The target is a DSBA-like thioredoxin domain-containing protein from Bacteria candidate phyla.

Target sequence: MEVDSVLDIAVNKVFTIYQKARARDFIDLYFIIKKYKFNLEDLIKKAKIKFDWHIDSIQLGSQFFKAQGVKDFPRMIVKEGRKGWQKFFLDEAKALEKKILN

Starting minibinder: SPRERALREIVEAAWTFFGRVMEKAEEWKRRGLTVEQARRKIAGMIRGFERAMSAKMRREGADAAKVQRLFRMVRRSAGELLRRYQ

Backbone model:
């Protein structure tokens, strides 16, 4: 029940990032995924269904690729997550790259 | 391999390019440009991108079929963006 609410929050974050990526959204989604052991691919599938929108590899990849260059993230205590969450989304962009080139 | 690197660089360039298209579309929407005006501007941007990447493809030996598939994907993504423009 409570996990289902967090799952929905994570799905919404994926959609938000797809539309316009901000550092806070990357950080929030990363911590939710790590804490609850969610799978990003599954979250993306759920977002496609929930929002009835076409989520494509070009737009999604463009947003994930931005993680390495986002400048307006909060200055809170995210030093540990900064290296972790930036690498996480860059790795996901690289995974999309392989699918595009397949 | 150098050819695979070239192809990866072209994909990453497509992501950087599409990010800029999205930013411009938001700017144009705020200024009150119609979807038809945005479509024309995006079409011009895509032609420039495709010319530059085609030159890079030929210089560096990237797989032409995969580059053309990427161009079709970019054009499709731009179409989706324009459908949501309003």
């Amino acid at each position: 029940m409570e996990v289902d609410s967090v799952l929905d929050i994570a799905v919404n974050k994926v959609f938000t990032i797809y539309q316009k990526a901000r550092a806070r959204d990357f950080i929030d989604l990363y911590f939710i995924i790590k804490k609850y052991k969610f799978n990003l691919e599954d979250l993306i599938k759920k977002a496609k269904i929930k929002f009835d929108w076409h989520i494509d590899s070009i737009q999604l990849g463009s947003q994930f690729f931005k993680a390495q260059g986002v400048k307006d993230f909060p200055r809170m205590i995210v030093k540990e997550g900064r290296k972790g969450w930036q690498k996480f989304f860059l790795d996901e962009a690289k995974a999309l790259e392989k699918k595009i080139l397949n | 391999s150098p050819r695979e690197r070239a192809l990866r660089e072209i994909v990453e360039a497509a992501w950087t390019f599409f990010g800029r298209v999205m930013e411009k579309a938001e700017e144009w929407k705020r200024r009150g440009l119609t979807v038809e005006q945005a479509r024309r501007k995006i079409a011009g941007m895509i032609r420039g991108f495709e010319r530059a990447m085609s030159a890079k493809m030929r210089r560096e030996g990237a797989d032409a079929a995969k580059v053309q598939r990427l161009f079709r994907m970019v054009r499709r993504s731009a179409g989706e963006l324009l459908r949501r423009y309003q």

All structures and outcomes here were computed, and none has been verified by experiment.

## Trial 1: Positions 12, 18, 19 and 84

Glu12Asp + Phe18Tyr + Gly19Phe + Arg84Asn in the binder was predicted to weaken binding greatly. On the first helix, Asp12 and Tyr18 kept their predecessors' contacts, while Phe19 traded a backbone hydrogen bond to target Ser62 for packing against target Lys66. On the third, the short Asn84 lost arginine's contacts with target Trp53 and Gln59. Either loss may have contributed, and the starting design remained the baseline.

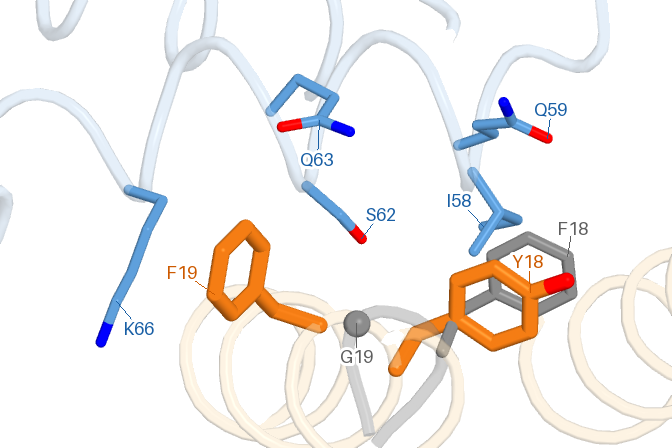
Phe18Tyr and Gly19Phe near target Ile58, Gln59, Ser62 and Lys66, with old side chains gray, new ones orange and target residues blue. These views use one predicted model apiece and draw its polar contacts as dashes; the text follows the consensus of the predictions, so the two can differ.

## Trial 2: Positions 7 and 66

With Leu7Trp + Lys66Tyr, the modelled interaction got weaker. Trp7 added contacts with target Glu97 and Ile100, but Tyr66 lost lysine's hydrogen bond to the backbone of target Leu101. Binder Val11 also left Leu101, suggesting that the rings crowded this patch.

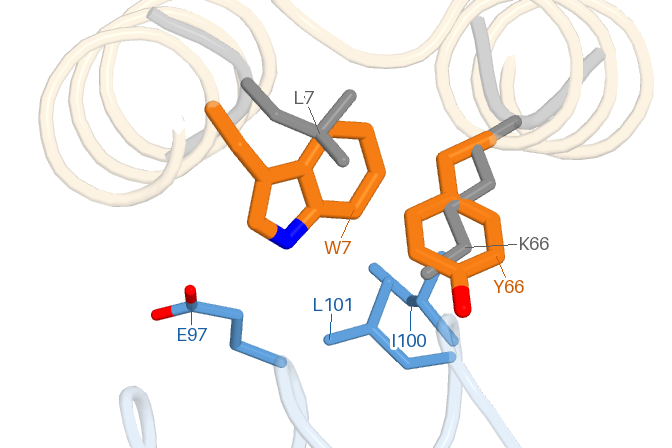
Leu7Trp and Lys66Tyr beside target Glu97, Ile100 and Leu101.

## Trial 3: Positions 15 and 52

Trp15Phe + Ala52Lys came out ahead in the prediction and became the baseline. Phe15 gave up target Ile58 and Leu96 but still lay against Gly61, Ser62, Phe65, Ala93, Glu97 and Ile100. Elsewhere, binder Glu23 gained a salt bridge to target Lys66. The smaller ring may have fitted better, although Lys52, away from the interface on the second helix, could also have contributed.

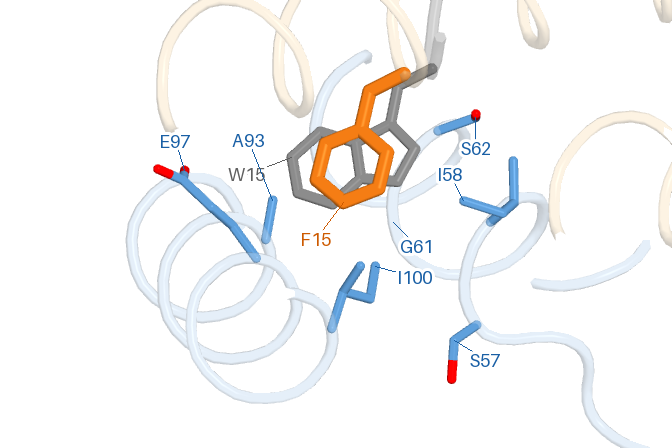
Trp15Phe among target Ile58, Gly61, Ser62, Ala93, Glu97 and Ile100.

## Trial 4: Positions 7 and 22

The modelled interface deteriorated with Leu7Tyr + Met22Thr. Tyr7 still met target Leu101, but binder Val11 again lost it. Methionine had stretched to target Gln59 and Gln63, whereas the short, branched threonine only grazed Gln63.

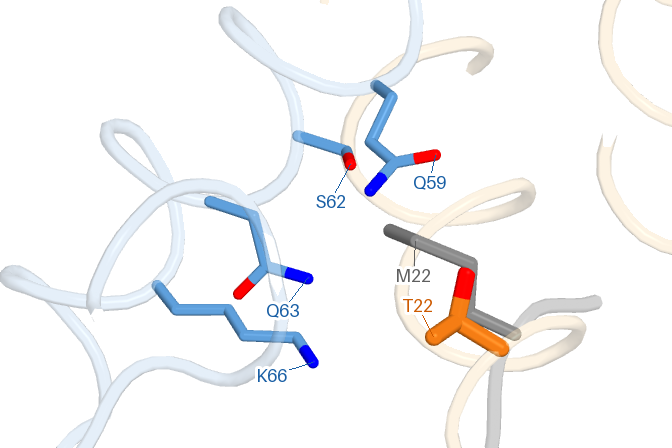
Met22Thr near target Gln59 and Gln63.

## Trial 5: Positions 18 and 28

Phe18Leu + Trp28Tyr was expected to hurt considerably. Leu18 held target Ile58 but lost Gln59, and binder Val74 and Ser77 came away from Ile58. Position 28 made no lasting target contact, so the missing ring at 18 was the likelier cause, though not an isolated one.

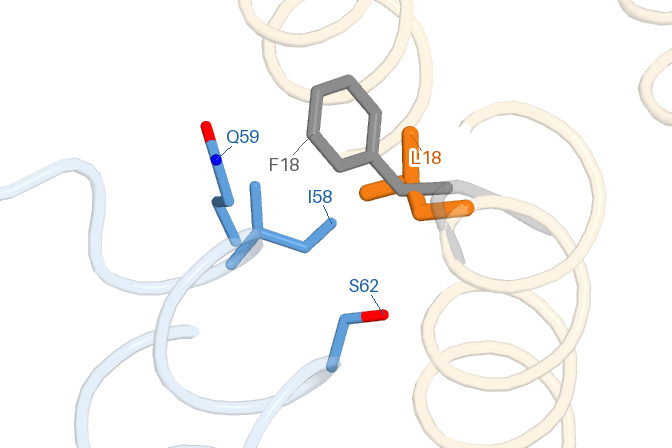
Phe18Leu beside target Ile58, Gln59 and Ser62.

## Trial 6: Position 7

Leu7Ala alone was predicted to strengthen binding and was carried forward. Alanine's methyl group still touched target Leu101, while binder Val11 gained Ile100 and binder Glu12 formed a salt bridge with target Lys94. Less bulk probably let the first helix settle more snugly.

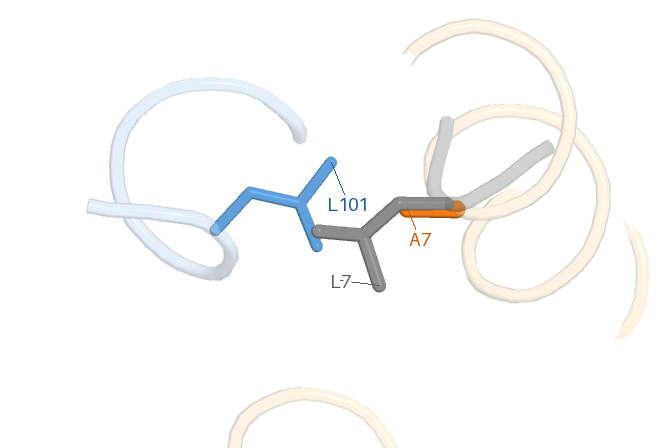
Leu7Ala next to target Leu101.

## Trial 7: Positions 2, 25, 48 and 77

The modelled interface improved with Pro2Arg + Ala25Leu + Gly48Ser + Ser77Ala, which became the baseline. Only position 77 touched the target, where alanine gave up serine's hydrogen bond to Asp56 but stayed against Ile58. Alanine suits both a helix and a nonpolar neighbour, yet the contacts did not single out a cause.

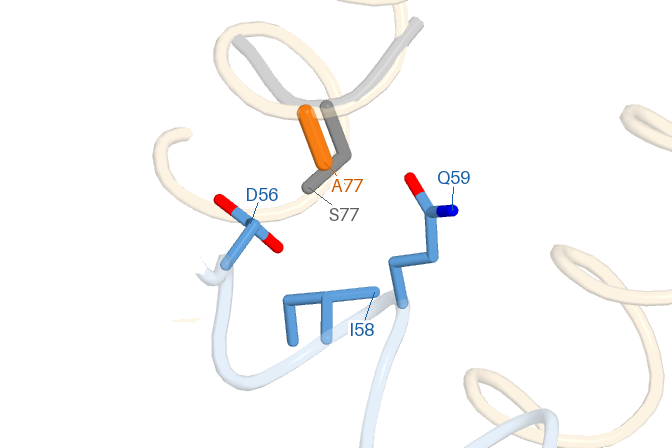
Ser77Ala near target Asp56 and Ile58.

## Trial 8: Positions 12 and 15

Glu12Lys + Phe15Leu fell far behind in the prediction. Lys12 removed a like-charge pairing with target Glu97 but formed no salt bridge. Leu15 picked up target Ile58 while losing Phe65, Ala93, Glu97 and Ile100, suggesting that it could not span the site as a flat ring had.

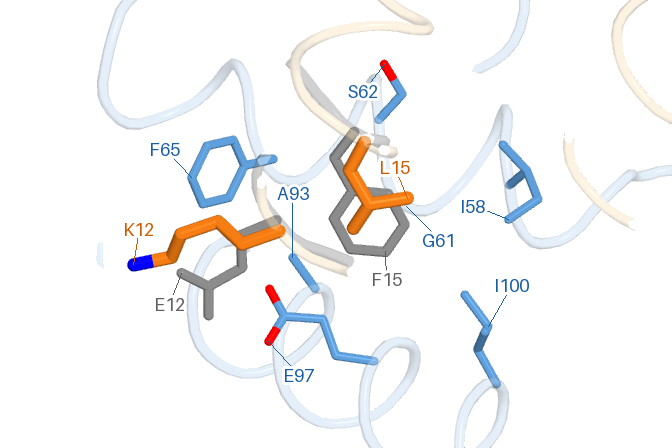
Phe15Leu and Glu12Lys near target Ile58, Phe65, Ala93, Glu97 and Ile100.

## Trial 9: Positions 8 and 84

Arg8Lys + Arg84His left predicted binding essentially unchanged, and the baseline stood. Lys8 still rested on target Glu97 and Leu101, and His84 on Trp53. Packing here apparently did not require arginine.

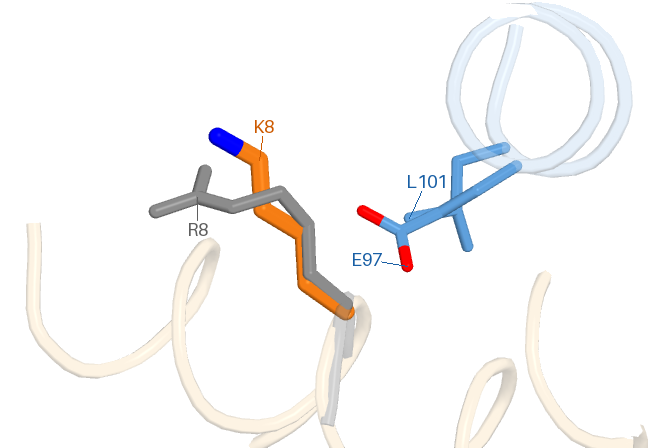
Arg8Lys beside target Glu97 and Leu101.

## Trial 10: Position 48

Ser48Gly made no appreciable difference to the modelled interaction, so serine stayed. Neither residue engaged the target, and this reversal suggested that Gly48Ser had contributed little in trial 7.

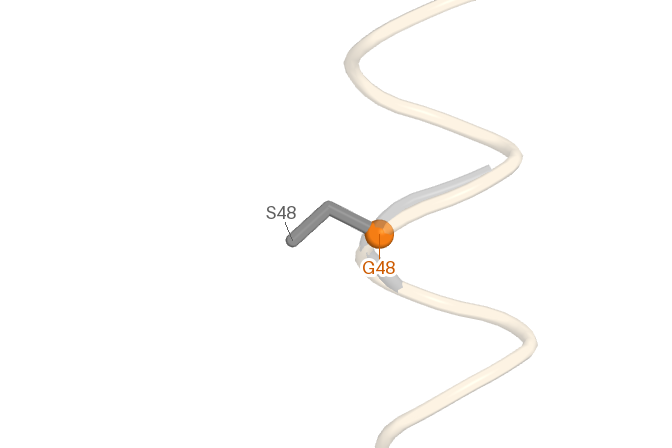
Ser48Gly, with no target residue close enough to draw.

## Trial 11: Positions 15 and 18

Phe15Pro + Phe18Met was expected to hurt severely, and the binder could not be placed reliably. The rings that had covered target Ile58, Gln59, Phe65 and Ile100 were gone. Proline, lacking a backbone amide hydrogen, may also have distorted the first helix.

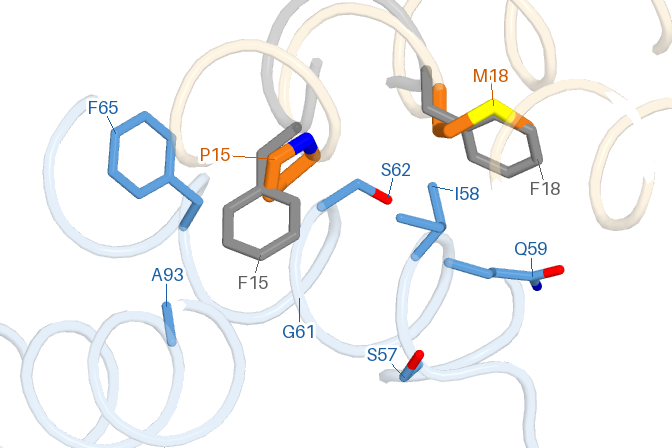
Phe15Pro and Phe18Met laid onto the baseline's pose near target Ile58, Gln59, Ser62 and Phe65.

## Trial 12: Positions 73 and 76

Met73Val + Arg76Lys weakened the modelled interaction. Methionine had bridged target Ile58 and Ile100, whereas valine reached only Ile58. Lys76 kept the positive charge but lost the salt bridge to target Asp56, perhaps for want of arginine's reach and forked tip.

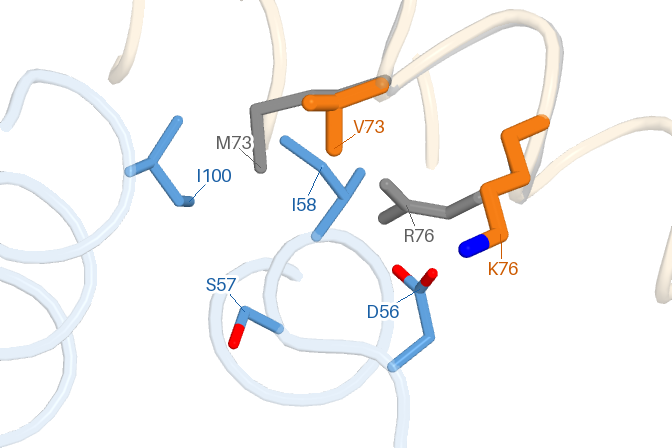
Met73Val and Arg76Lys near target Asp56, Ile58 and Ile100.

## Trial 13: Positions 12, 18, 66 and 70

With Glu12Ala + Phe18Leu + Lys66Ala + Leu70Gln, the modelled interface deteriorated sharply, leaving no dependable pose. The changes shortened a side chain touching target Phe65, removed a ring from Ile58 and deleted the amine bonded to Leu101. They also put a polar group near Ile58 and Ile100. Their individual effects could not be separated.

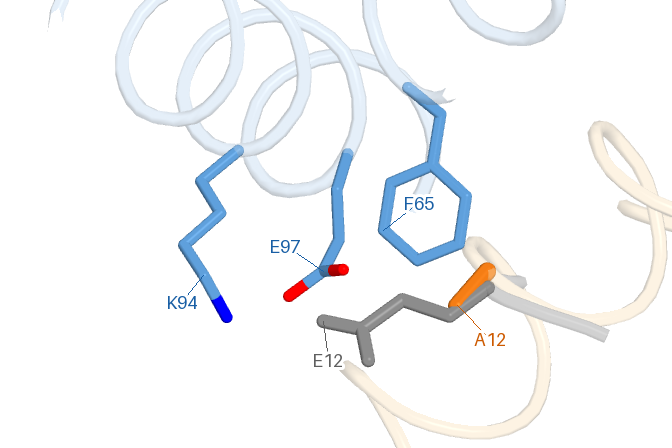
Glu12Ala laid onto the baseline's pose near target Phe65, Lys94 and Glu97.

## Trial 14: Positions 12 and 19

Glu12Gln + Gly19Leu came out about level in the prediction and was not kept. Neutral Gln12 turned a like-charge pairing with target Glu97 into a hydrogen bond, and Leu19 packed against target Ser62, Gln63 and Lys66. Losses elsewhere, including binder Glu23's salt bridge, may have cancelled these gains.

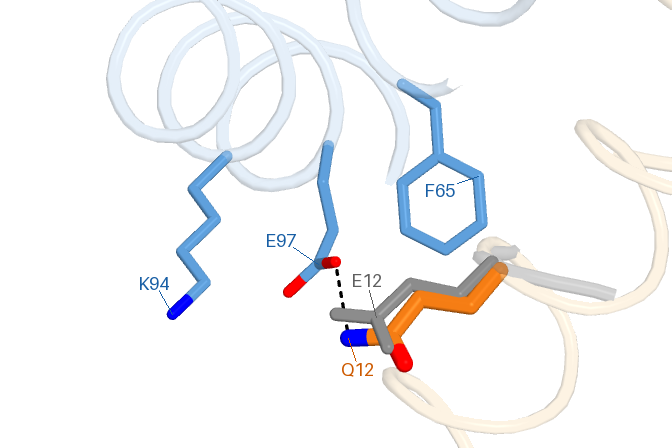
Glu12Gln near target Phe65, Lys94 and Glu97.

## Trial 15: Positions 18, 66, 70 and 73

Phe18Leu + Lys66Met + Leu70Ile + Met73Leu was predicted to weaken binding substantially. Leu73 preserved methionine's contacts, and position 70 stayed marginal. However, Leu18 lost target Gln59 and Ser62, and Met66 could not donate a hydrogen bond to target Leu101. Binder Arg69 also lost its bond to that backbone.

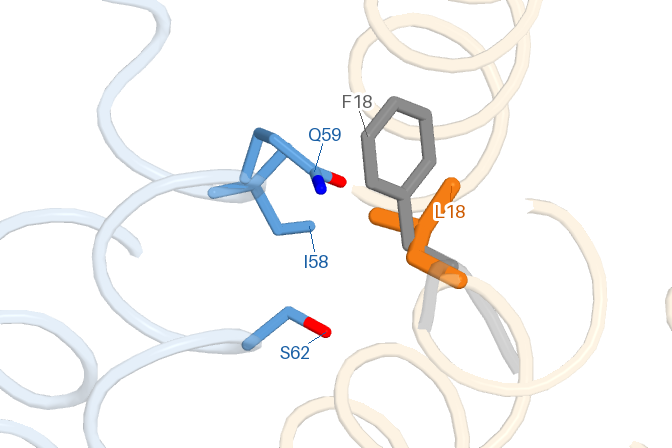
Phe18Leu near target Ile58, Gln59 and Ser62.

## Trial 16: Positions 7, 15, 80 and 84

Ala7Glu + Phe15Ala + Glu80Leu + Arg84Ile came out far behind in the prediction, with no convincing placement. Ala15 probably left the ring's site unfilled, and Glu7 put a charge beside nonpolar target Leu101. Any relief from removing binder Glu80's charge near target Asp56 was not enough, and Ile84's effect near Trp53 was unknown.

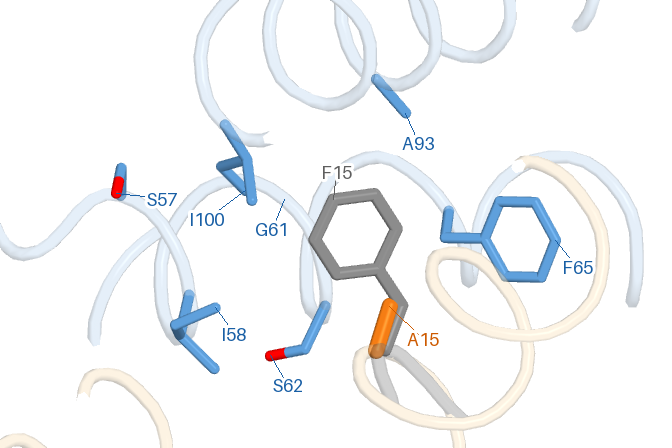
Phe15Ala laid onto the baseline's pose among target Gly61, Ser62, Phe65, Ala93 and Ile100.

## Trial 17: Positions 7 and 18

Ala7Leu + Phe18Ile was expected to hurt. With leucine restored, binder Val11 lost target Ile100, reversing a gain from trial 6. Ile18 retained target Ile58 and Ser62 but, like leucine at that position, missed Gln59.

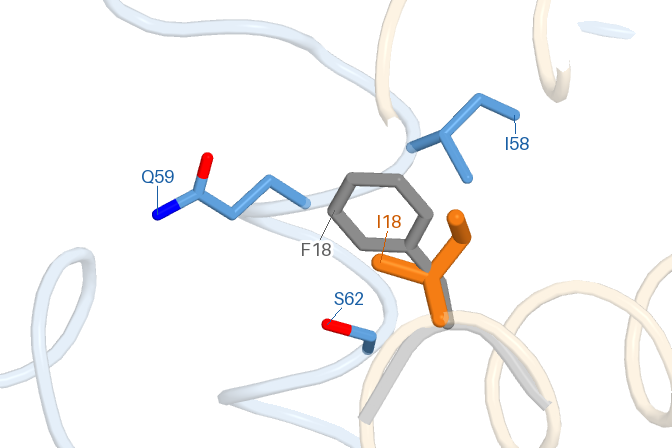
Phe18Ile beside target Ile58, Gln59 and Ser62.

## The resulting design

The best design was that of trial 7, predicted to bind far more strongly than the start. It carried Pro2Arg + Leu7Ala + Trp15Phe + Ala25Leu + Gly48Ser + Ala52Lys + Ser77Ala.

Final sequence: SRRERAAREIVEAAFTFFGRVMEKLEEWKRRGLTVEQARRKIAGMIRSFERKMSAKMRREGADAAKVQRLFRMVRRAAGELLRRYQ

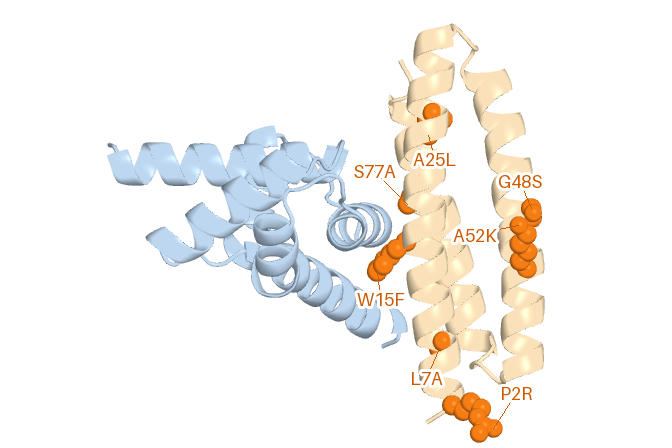
The final complex, with the target pale blue, the binder pale orange and side chains that differ from the start as orange spheres.

## What the target wants

The predictions favored phenylalanine at binder position 15, between target Phe65 and Ile100, and at 18, over Ile58 and Gln59. Around these they favored a small Ala7 beside Val11 at target Leu101, a long Met22 reaching Gln59 and Gln63, and nonpolar Met73, Val74 and Ala77 against Ile58.

At the edges, the favored design used binder Lys66 and Arg69 to donate hydrogen bonds to the target's C-terminal backbone. Binder Arg76 paired with target Asp56, and binder Glu23 with target Lys66. Lys8 with His84, and Gln12 with Leu19, were tolerated.

The predictions argued against bulk at binder position 7, nonaromatic residues at 15 or 18, shortening 22 or 73, and losing the amine at 66. Only the preference at 7 was tested alone, and the rest were inferred from combined changes.